User: The target is a DUF2007 domain-containing protein from Eubacteriales, possibly a single domain: MKWVKLVVAANELEADIICSLLENESIPTERRHKGINLKVIMGLAVETEILVPEDKKEEAQQILSAFSSQEIGGVIL

The starting nanobody is: QVQLQESGGGLVQAGGSLRLSCAASGGTSSISRMAWFRQAPGKAREFAAGITVKNGKTDYEDSVKGRFTISRDNAKNTMYLQMNSLKPEDTAVYYCAAMILSYDEDSDTYRFYSYWGKGTQVTVSS

Computed backbone of the complex, before any changes:
């Protein structure tokens, strides 16, 4: 199973939120940290990459586009 | 950028009801989803209820399904949480959250941002 990057979150709390949102729609998630021990030691936030299975990428993109579309889909607002 | 103001918390007896409000201001047109999280004493902050702004779809954590109802008034940029049949286990600080997903065509990925209120205390006595 090949995993592809879909979302970047600023920290683990935000990663928890977006992973839960995708998994509620039956999209498996994995996390990847570009581990830099110096940043962790200095207390700097390390971005978390959220990965999905390659064969789920289009489905996941459709789910996420409903939330953050740049289209004229903002009928609610 | 986005500012959130919770209200409606307080002390209530078990079986009672409360309605929480969260007024959003600032760059609210970019908000993709709003949610309530809660943190009970000695526990991690956990998701309670969420609503997708664009289509109104709602989600609930299993322990609150059927008792809590999330809604949003688009004209007022205000989200509500109606909490019925409250239990002592619902005692927590309730946080309002607003979420933004920003798509980047160059990398074909999204960036996820969140903004949080300061929380409102809900205490349910037996």
């Amino acid at each position: 199973m090949k995993w592809v990057k879909l979302v970047v979150a600023a920290n683990e709390l935000e990663a928890d939120i977006i992973c839960s949102l995708l998994e509620n729609e039956s999209i498996p998630t994995e996390r990847r940290h570009k581990g830099i021990n110096l940043k962790v030691i200095m207390g700097l936030a390390v971005e978390t990459e959220i990965l999905v299975p390659e064969d789920k990428k289009e489905e996941a993109q459709q789910i996420l586009s409903a939330f953050s579309s740049q289209e004229i889909g903002g009928v609610i607002l | 950028q986005v500012q959130l103001q919770e209200s409606g918390g307080g002390l209530v007896q078990a079986g009672g009801s409360l309605r929480l409000s969260c007024a959003a201001s600032g760059g609210t047109s970019s908000i993709s989803r709003m949610a309530w999280f809660r943190q009970a004493p000695g526990k991690a902050r956990e998701f309670a209820a969420g609503i997708t702004v664009k289509n109104g779809k709602t989600d609930y954590e299993d322990s609150v399904k059927g008792r809590f109802t999330i809604s949003r008034d688009n004209a007022k940029n205000t989200m509500y949480l109606q909490m019925n049949s409250l239990k002592p286990e619902d005692t927590a600080v309730y946080y309002c959250a607003a979420m933004i997903l920003s798509y980047d065509e160059d990398s074909d990925t999204y960036r996820f941002y969140s903004y949080w209120g300061k929380g409102t205390q809900v205490t349910v006595s037996s």

Where does it sit?

Advisor: Every structure and outcome here is a computer prediction, not a measurement. Numbering runs sequentially along each chain, without an antibody scheme.

The site combines a target strand, Lys5 to Ala9, with helices bearing Glu14, Ile17, Ile18, Leu64 and Phe67. In the binder's CDR3, Tyr110 and Phe112 pair with that strand through backbone hydrogen bonds, while their rings pack against nonpolar side chains. CDR1 and CDR2 meet target Phe67.

User: What does T52Q+K54F+F112L do?

Advisor: It ranks lower than the start, which remains the current lead. The pose shifts, and binder Phe54 cannot replace lysine's hydrogen bond to the target Ser65 backbone. Binder Gln52 and Leu112 keep their predecessors' partners, though leucine offers less packing surface.

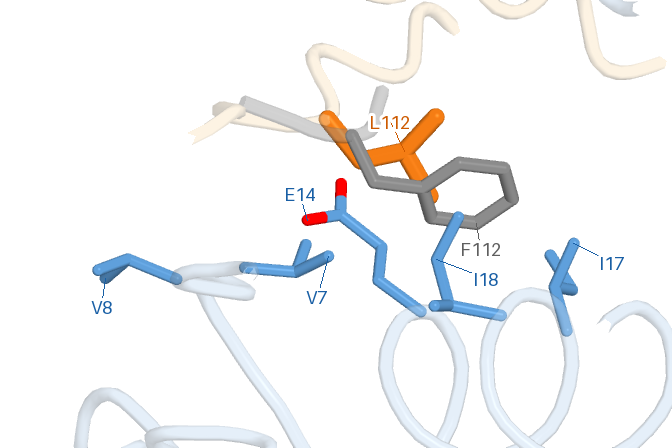
F112L is shown near target Glu14, Ile17 and Ile18, with the old side chain gray, the new one orange and target residues blue. Each close-up shows one of several predicted models, with close polar atoms joined by dashes; the text counts only contacts that most of the models share.

User: And S32V+L101I?

Advisor: Predicted binding is sharply reduced, with no reliable pose. Valine lacks the hydroxyl that binder Ser32 offers the target Phe67 backbone. Isoleucine branches closer to the backbone than leucine, which may spoil the fit against target Leu64 and Phe67.

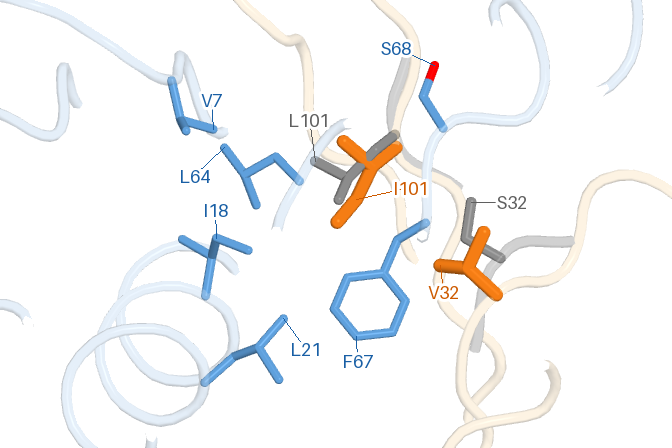
L101I and S32V appear with target Leu64, Phe67 and Ser68.

User: How about D108K+Y110M+F112D?

Advisor: It scores far below the start and cannot be placed confidently. Binder Asp108 forms a salt bridge with target Lys57, which lysine would probably repel. Both strand-pairing rings also go, one replaced by an acid beside target Glu14.

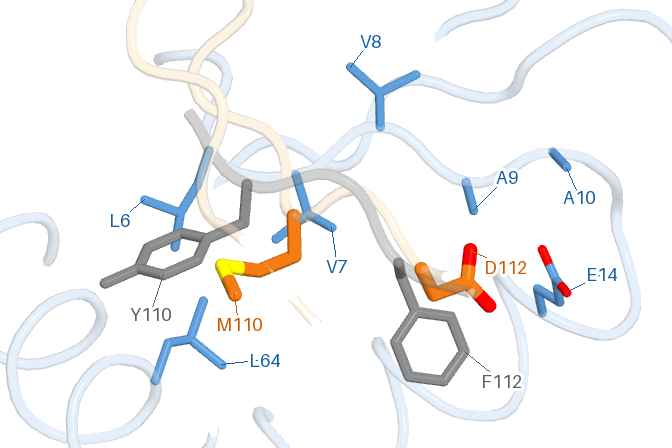
Y110M and F112D are overlaid on the earlier pose, near target Val7, Glu14 and Leu64.

User: What about K54R+Y103K+F112Q+Y113N?

Advisor: This underperforms badly in silico, leaving the pose uncertain. Polar glutamine seems a poor substitute for binder Phe112 against target Ile17 and Ile18, but four simultaneous mutations obscure the cause.

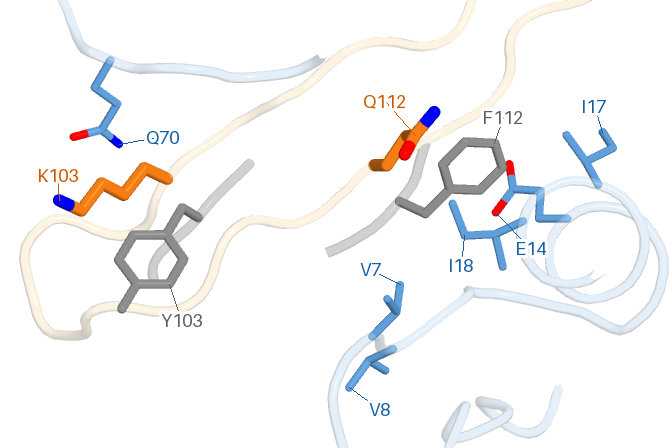
F112Q and Y103K are laid onto the earlier pose, beside target Ile17, Ile18 and Gln70.

User: What happens with S102E+R111Y+Y113W?

Advisor: Predicted binding is improved, making this the current lead. Binder Tyr111 gives up arginine's salt bridge to target Glu47 but packs against target Val8 and Leu38. Binder Trp113 reaches target Met42, while Glu102 makes only glancing contacts.

As the pose shifts, binder Phe112 adds a backbone hydrogen bond to target Ala10. Extra nonpolar packing and strand pairing plausibly outweigh the lost charge pair.

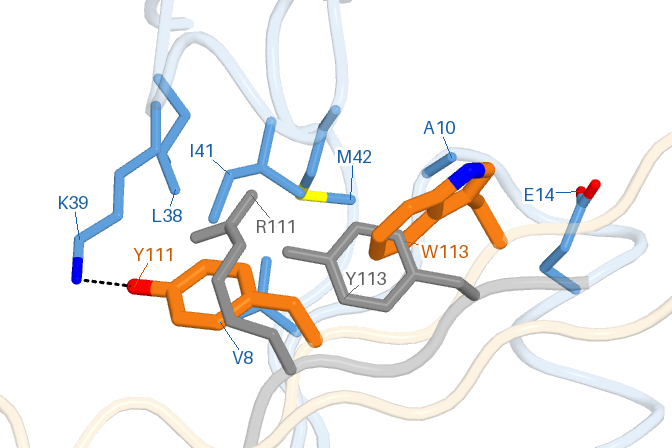
R111Y and Y113W are shown with target Val8, Leu38 and Met42.

User: From there, what does L101I+Y103M+Y111L give?

Advisor: It ranks far lower, with no dependable pose. All three replaced binder residues provide packing: Leu101 on target Leu64, Tyr103 on Ile72, and Tyr111 on Val8 and Leu38. The replacements are hydrophobic too, so shape may matter.

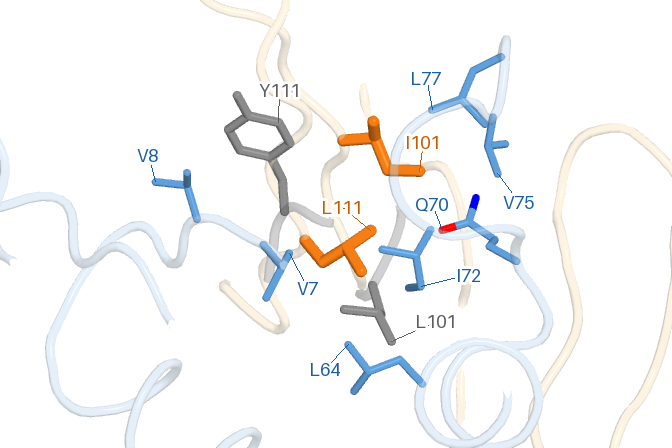
Y111L and L101I appear with target Val8, Leu64 and Ile72.

User: And S30M+Y111F+S114K?

Advisor: The step is predicted to weaken binding greatly, and the placement is unresolved. Binder Ser114 hydrogen-bonds to target Glu14 through both backbone and side chain. Lysine has a complementary charge but may be too long, although the other mutations could also be responsible.

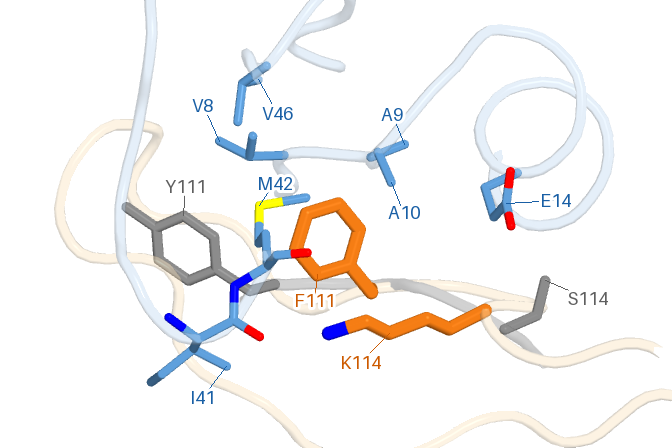
Y111F and S114K are superimposed on the earlier pose, near target Val8, Glu14 and Met42.

User: How does S32Y+M99V+Y111D fare?

Advisor: It scores far below the current lead, without a trustworthy pose. Binder Ser32 bonds to the target backbone at Phe67 and Ser69, where tyrosine may not fit. Valine shortens the side chain reaching target Ile17, and aspartate puts charge against nonpolar target Val8 and Leu38.

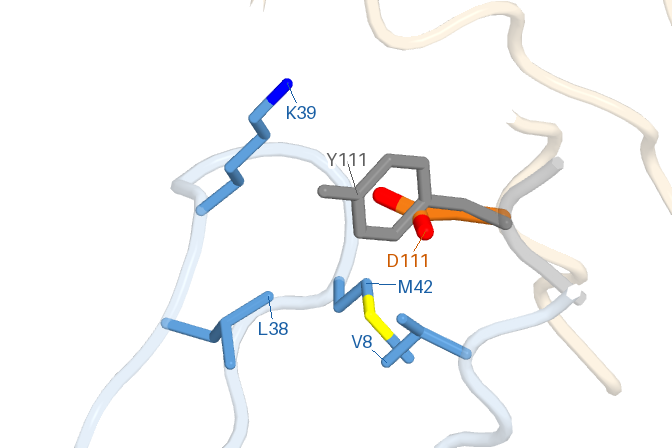
Y111D is laid onto the earlier pose, beside target Val8 and Leu38.

User: What about Y110W+W113Y?

Advisor: Predicted binding is essentially unchanged, so the current lead stays. Binder Trp110 keeps the strand pairing and extends its packing to target Ser65 and Ser68. However, binder Tyr113 loses target Met42, and the shifted pose drops several polar links, including the one to target Ala10. Gains and losses may cancel.

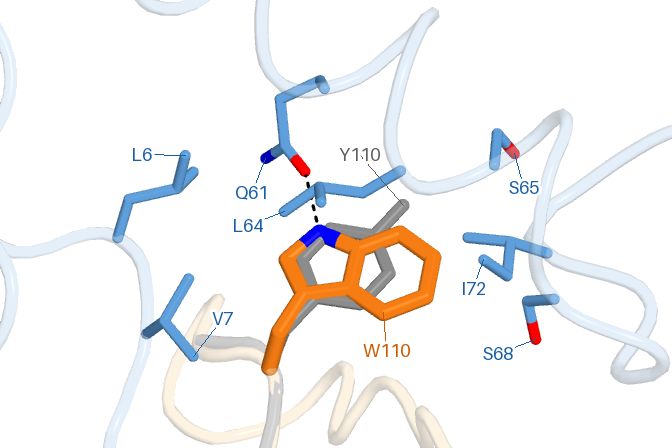
Y110W is shown with target Leu6, Val7, Leu64, Ser65 and Ser68.

User: And Y103R+Y110F+F112T?

Advisor: It underperforms heavily in silico, and no convincing pose emerges. Phenylalanine lacks the hydroxyl that binder Tyr110 offers the target Gln61 backbone. Threonine probably covers much less of target Ile17 and Ile18 than binder Phe112 does.

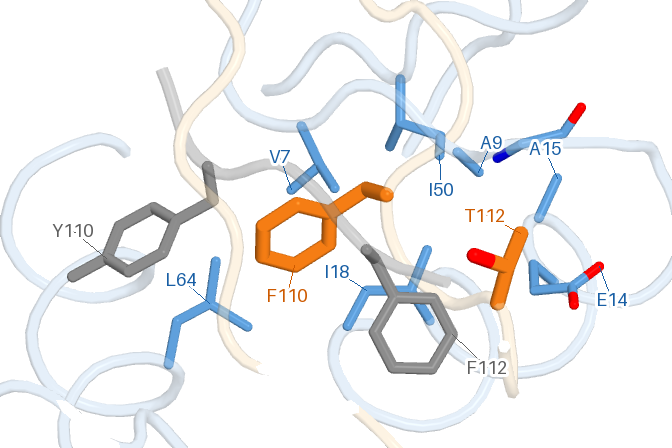
Y110F and F112T are overlaid on the earlier pose, near target Val7, Ile18 and Leu64.

User: What comes of S30K+L101F+Y111I+F112M?

Advisor: Predicted binding is greatly reduced, with the pose in doubt. Binder positions 101, 111 and 112 stay hydrophobic but all change shape, suggesting that nonpolar character alone is insufficient around target Leu64, Val8 and Ile18.

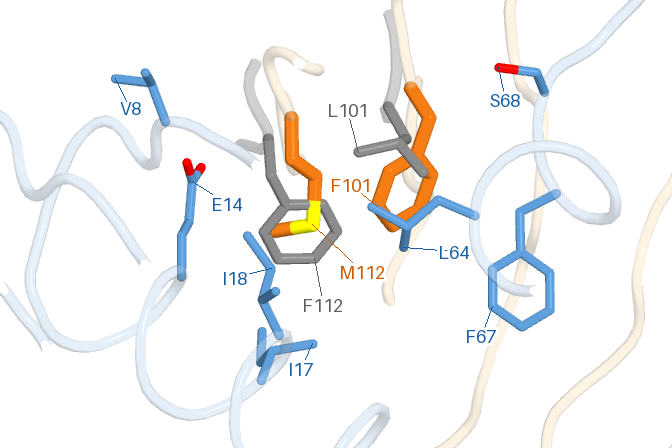
F112M and L101F appear with target Ile17, Ile18, Leu64 and Phe67.

User: How about L101W+D108Y+Y111I?

Advisor: This ranks far lower and has no credible placement. Tyrosine cannot keep binder Asp108's salt bridge to target Lys57, and tryptophan may crowd the space beside target Leu64. Isoleucine also removes the ring lying against target Val8.

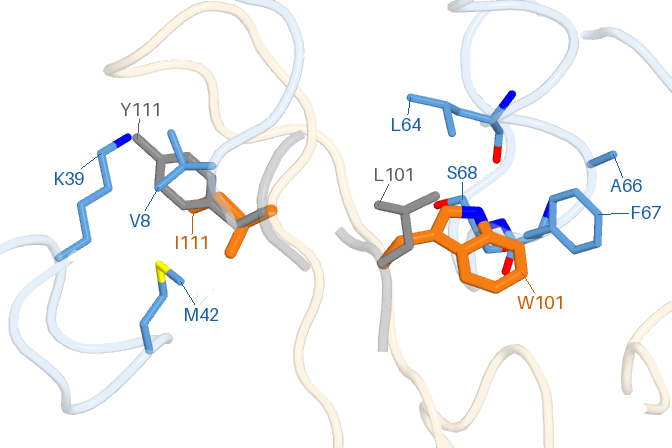
Y111I and L101W are superimposed on the earlier pose, with target Val8, Leu64 and Phe67.

User: And S30Q+S32R+N55S+F112L?

Advisor: It scores far below the current lead, and its pose is unreliable. F112L retains its contacts in the first step, so the other mutations may contribute. Bulky arginine replacing binder Ser32 against the target backbone is one suspect.

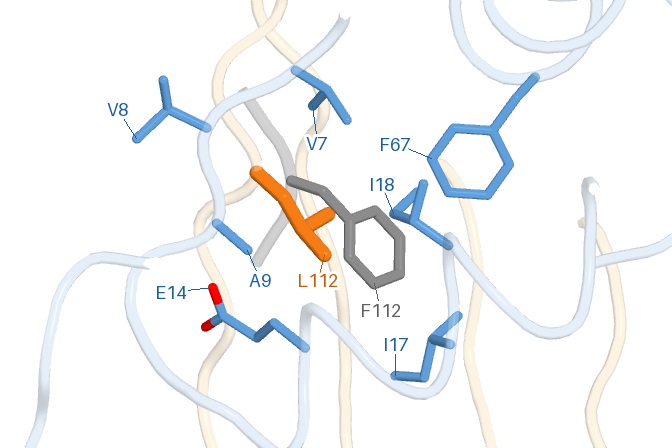
F112L is shown among target Glu14, Ile17, Ile18 and Phe67.

User: What does K54L+D104S+S107T+Y111V do?

Advisor: It is predicted to weaken binding, so the current lead holds. The pose shifts, binder Leu54 loses lysine's salt bridge to target Glu71, and binder Val111 only grazes target Val8. Binder positions 104 and 107 have no lasting contact before or after, so the other two mutations seem likelier causes.

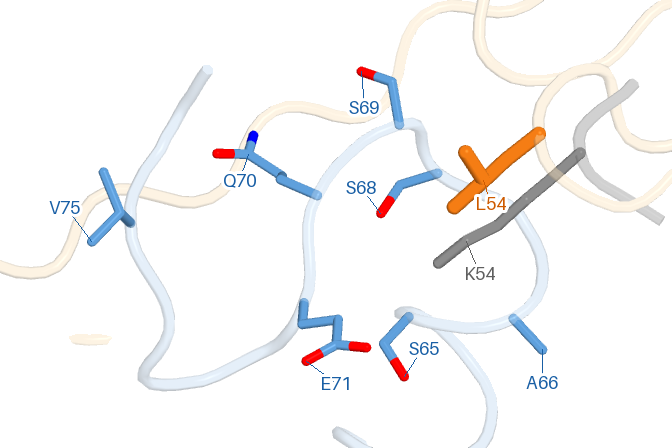
K54L appears with target Ser68, Ser69 and Glu71.

User: What about R33I+T52R+M99F+Y110W?

Advisor: It outperforms the current lead by a wide margin in silico and takes its place. Binder Phe99 spans target Leu13, Glu14 and Ile17, where methionine reaches only Ile17. Binder Trp110 again adds target Ser65 and Ser68, and hydrogen-bonds to Gln61. Binder Ile33 and Arg52 keep the packing on target Phe67.

In the shifted pose, binder Lys54 trades target Glu71 for backbone hydrogen bonds around Ser65. Broader coverage of the helices plausibly explains the gain, but no mutation is isolated, and Y110W with W113Y brings no advantage.

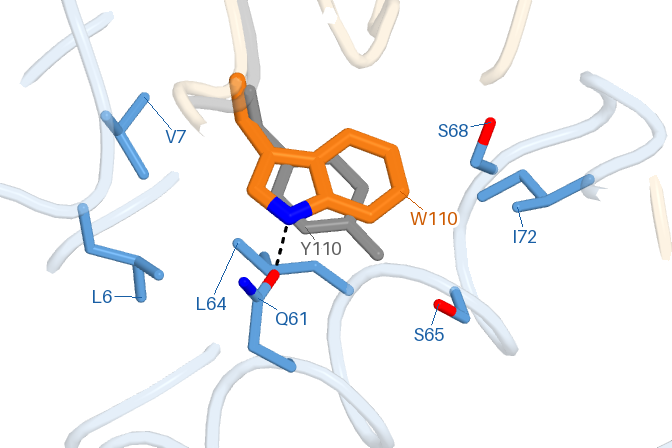
Y110W is shown with target Gln61, Leu64, Ser65 and Ser68.

User: And I33L+K54Y?

Advisor: It ranks higher and becomes the current lead. Binder Leu33 keeps target Phe67 and adds Ile17, bridging two nonpolar helix residues. Binder Tyr54 gives up lysine's hydrogen bonds and only brushes the target, while binder Ile31 and Leu101 each lose a backbone hydrogen bond. Leucine's added packing may compensate, though the contacts explain the gain only partly.

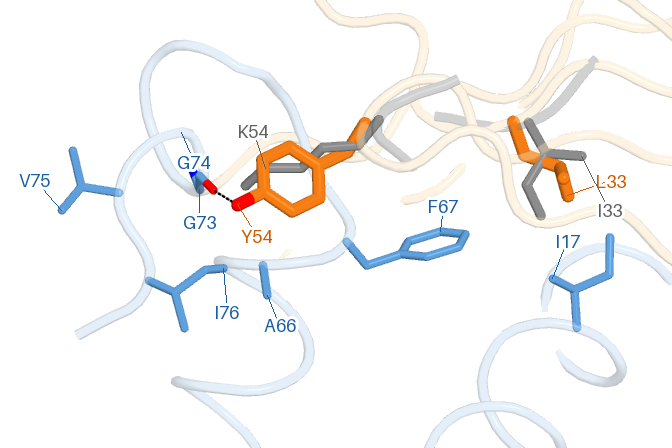
K54Y and I33L appear with target Ile17, Ala66 and Phe67.

User: Which design is best overall?

Advisor: That one, carrying R33L+T52R+K54Y+M99F+S102E+Y110W+R111Y+Y113W. It ranks far higher than the start, with a confidently predicted interface.

Its sequence is: QVQLQESGGGLVQAGGSLRLSCAASGGTSSISLMAWFRQAPGKAREFAAGIRVYNGKTDYEDSVKGRFTISRDNAKNTMYLQMNSLKPEDTAVYYCAAFILEYDEDSDTWYFWSYWGKGTQVTVSS

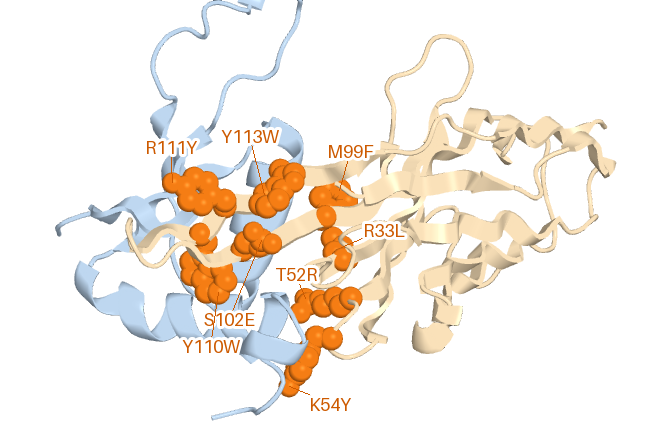
The final complex shows the target in pale blue, the binder in pale orange and the changed side chains as orange spheres.

User: So what does this target want?

Advisor: The predictions favor a CDR3 that pairs with the target backbone at Leu6, Val8 and Ala10, with aromatic side chains along it. That means tryptophan or tyrosine at binder 110 against target Leu64, tyrosine at 111 against Val8, and phenylalanine at 112 against Ile17 and Ile18.

Over the helices, they favor nonpolar coverage: binder Phe99 on target Leu13 and Ile17, Leu33 between Ile17 and Phe67, and Leu101 on Leu64 and Phe67. The best design also keeps small Ser32 beside target Phe67, acidic Asp108 for target Lys57 and Gln61, and the Ser114 hydroxyl for target Glu14.

They disfavor smaller or polar residues at binder 112, reshaping Leu101, enlarging Ser32, and replacing Tyr111, Asp108 or Ser114. Because every step combines mutations, these preferences are inferences rather than isolated effects.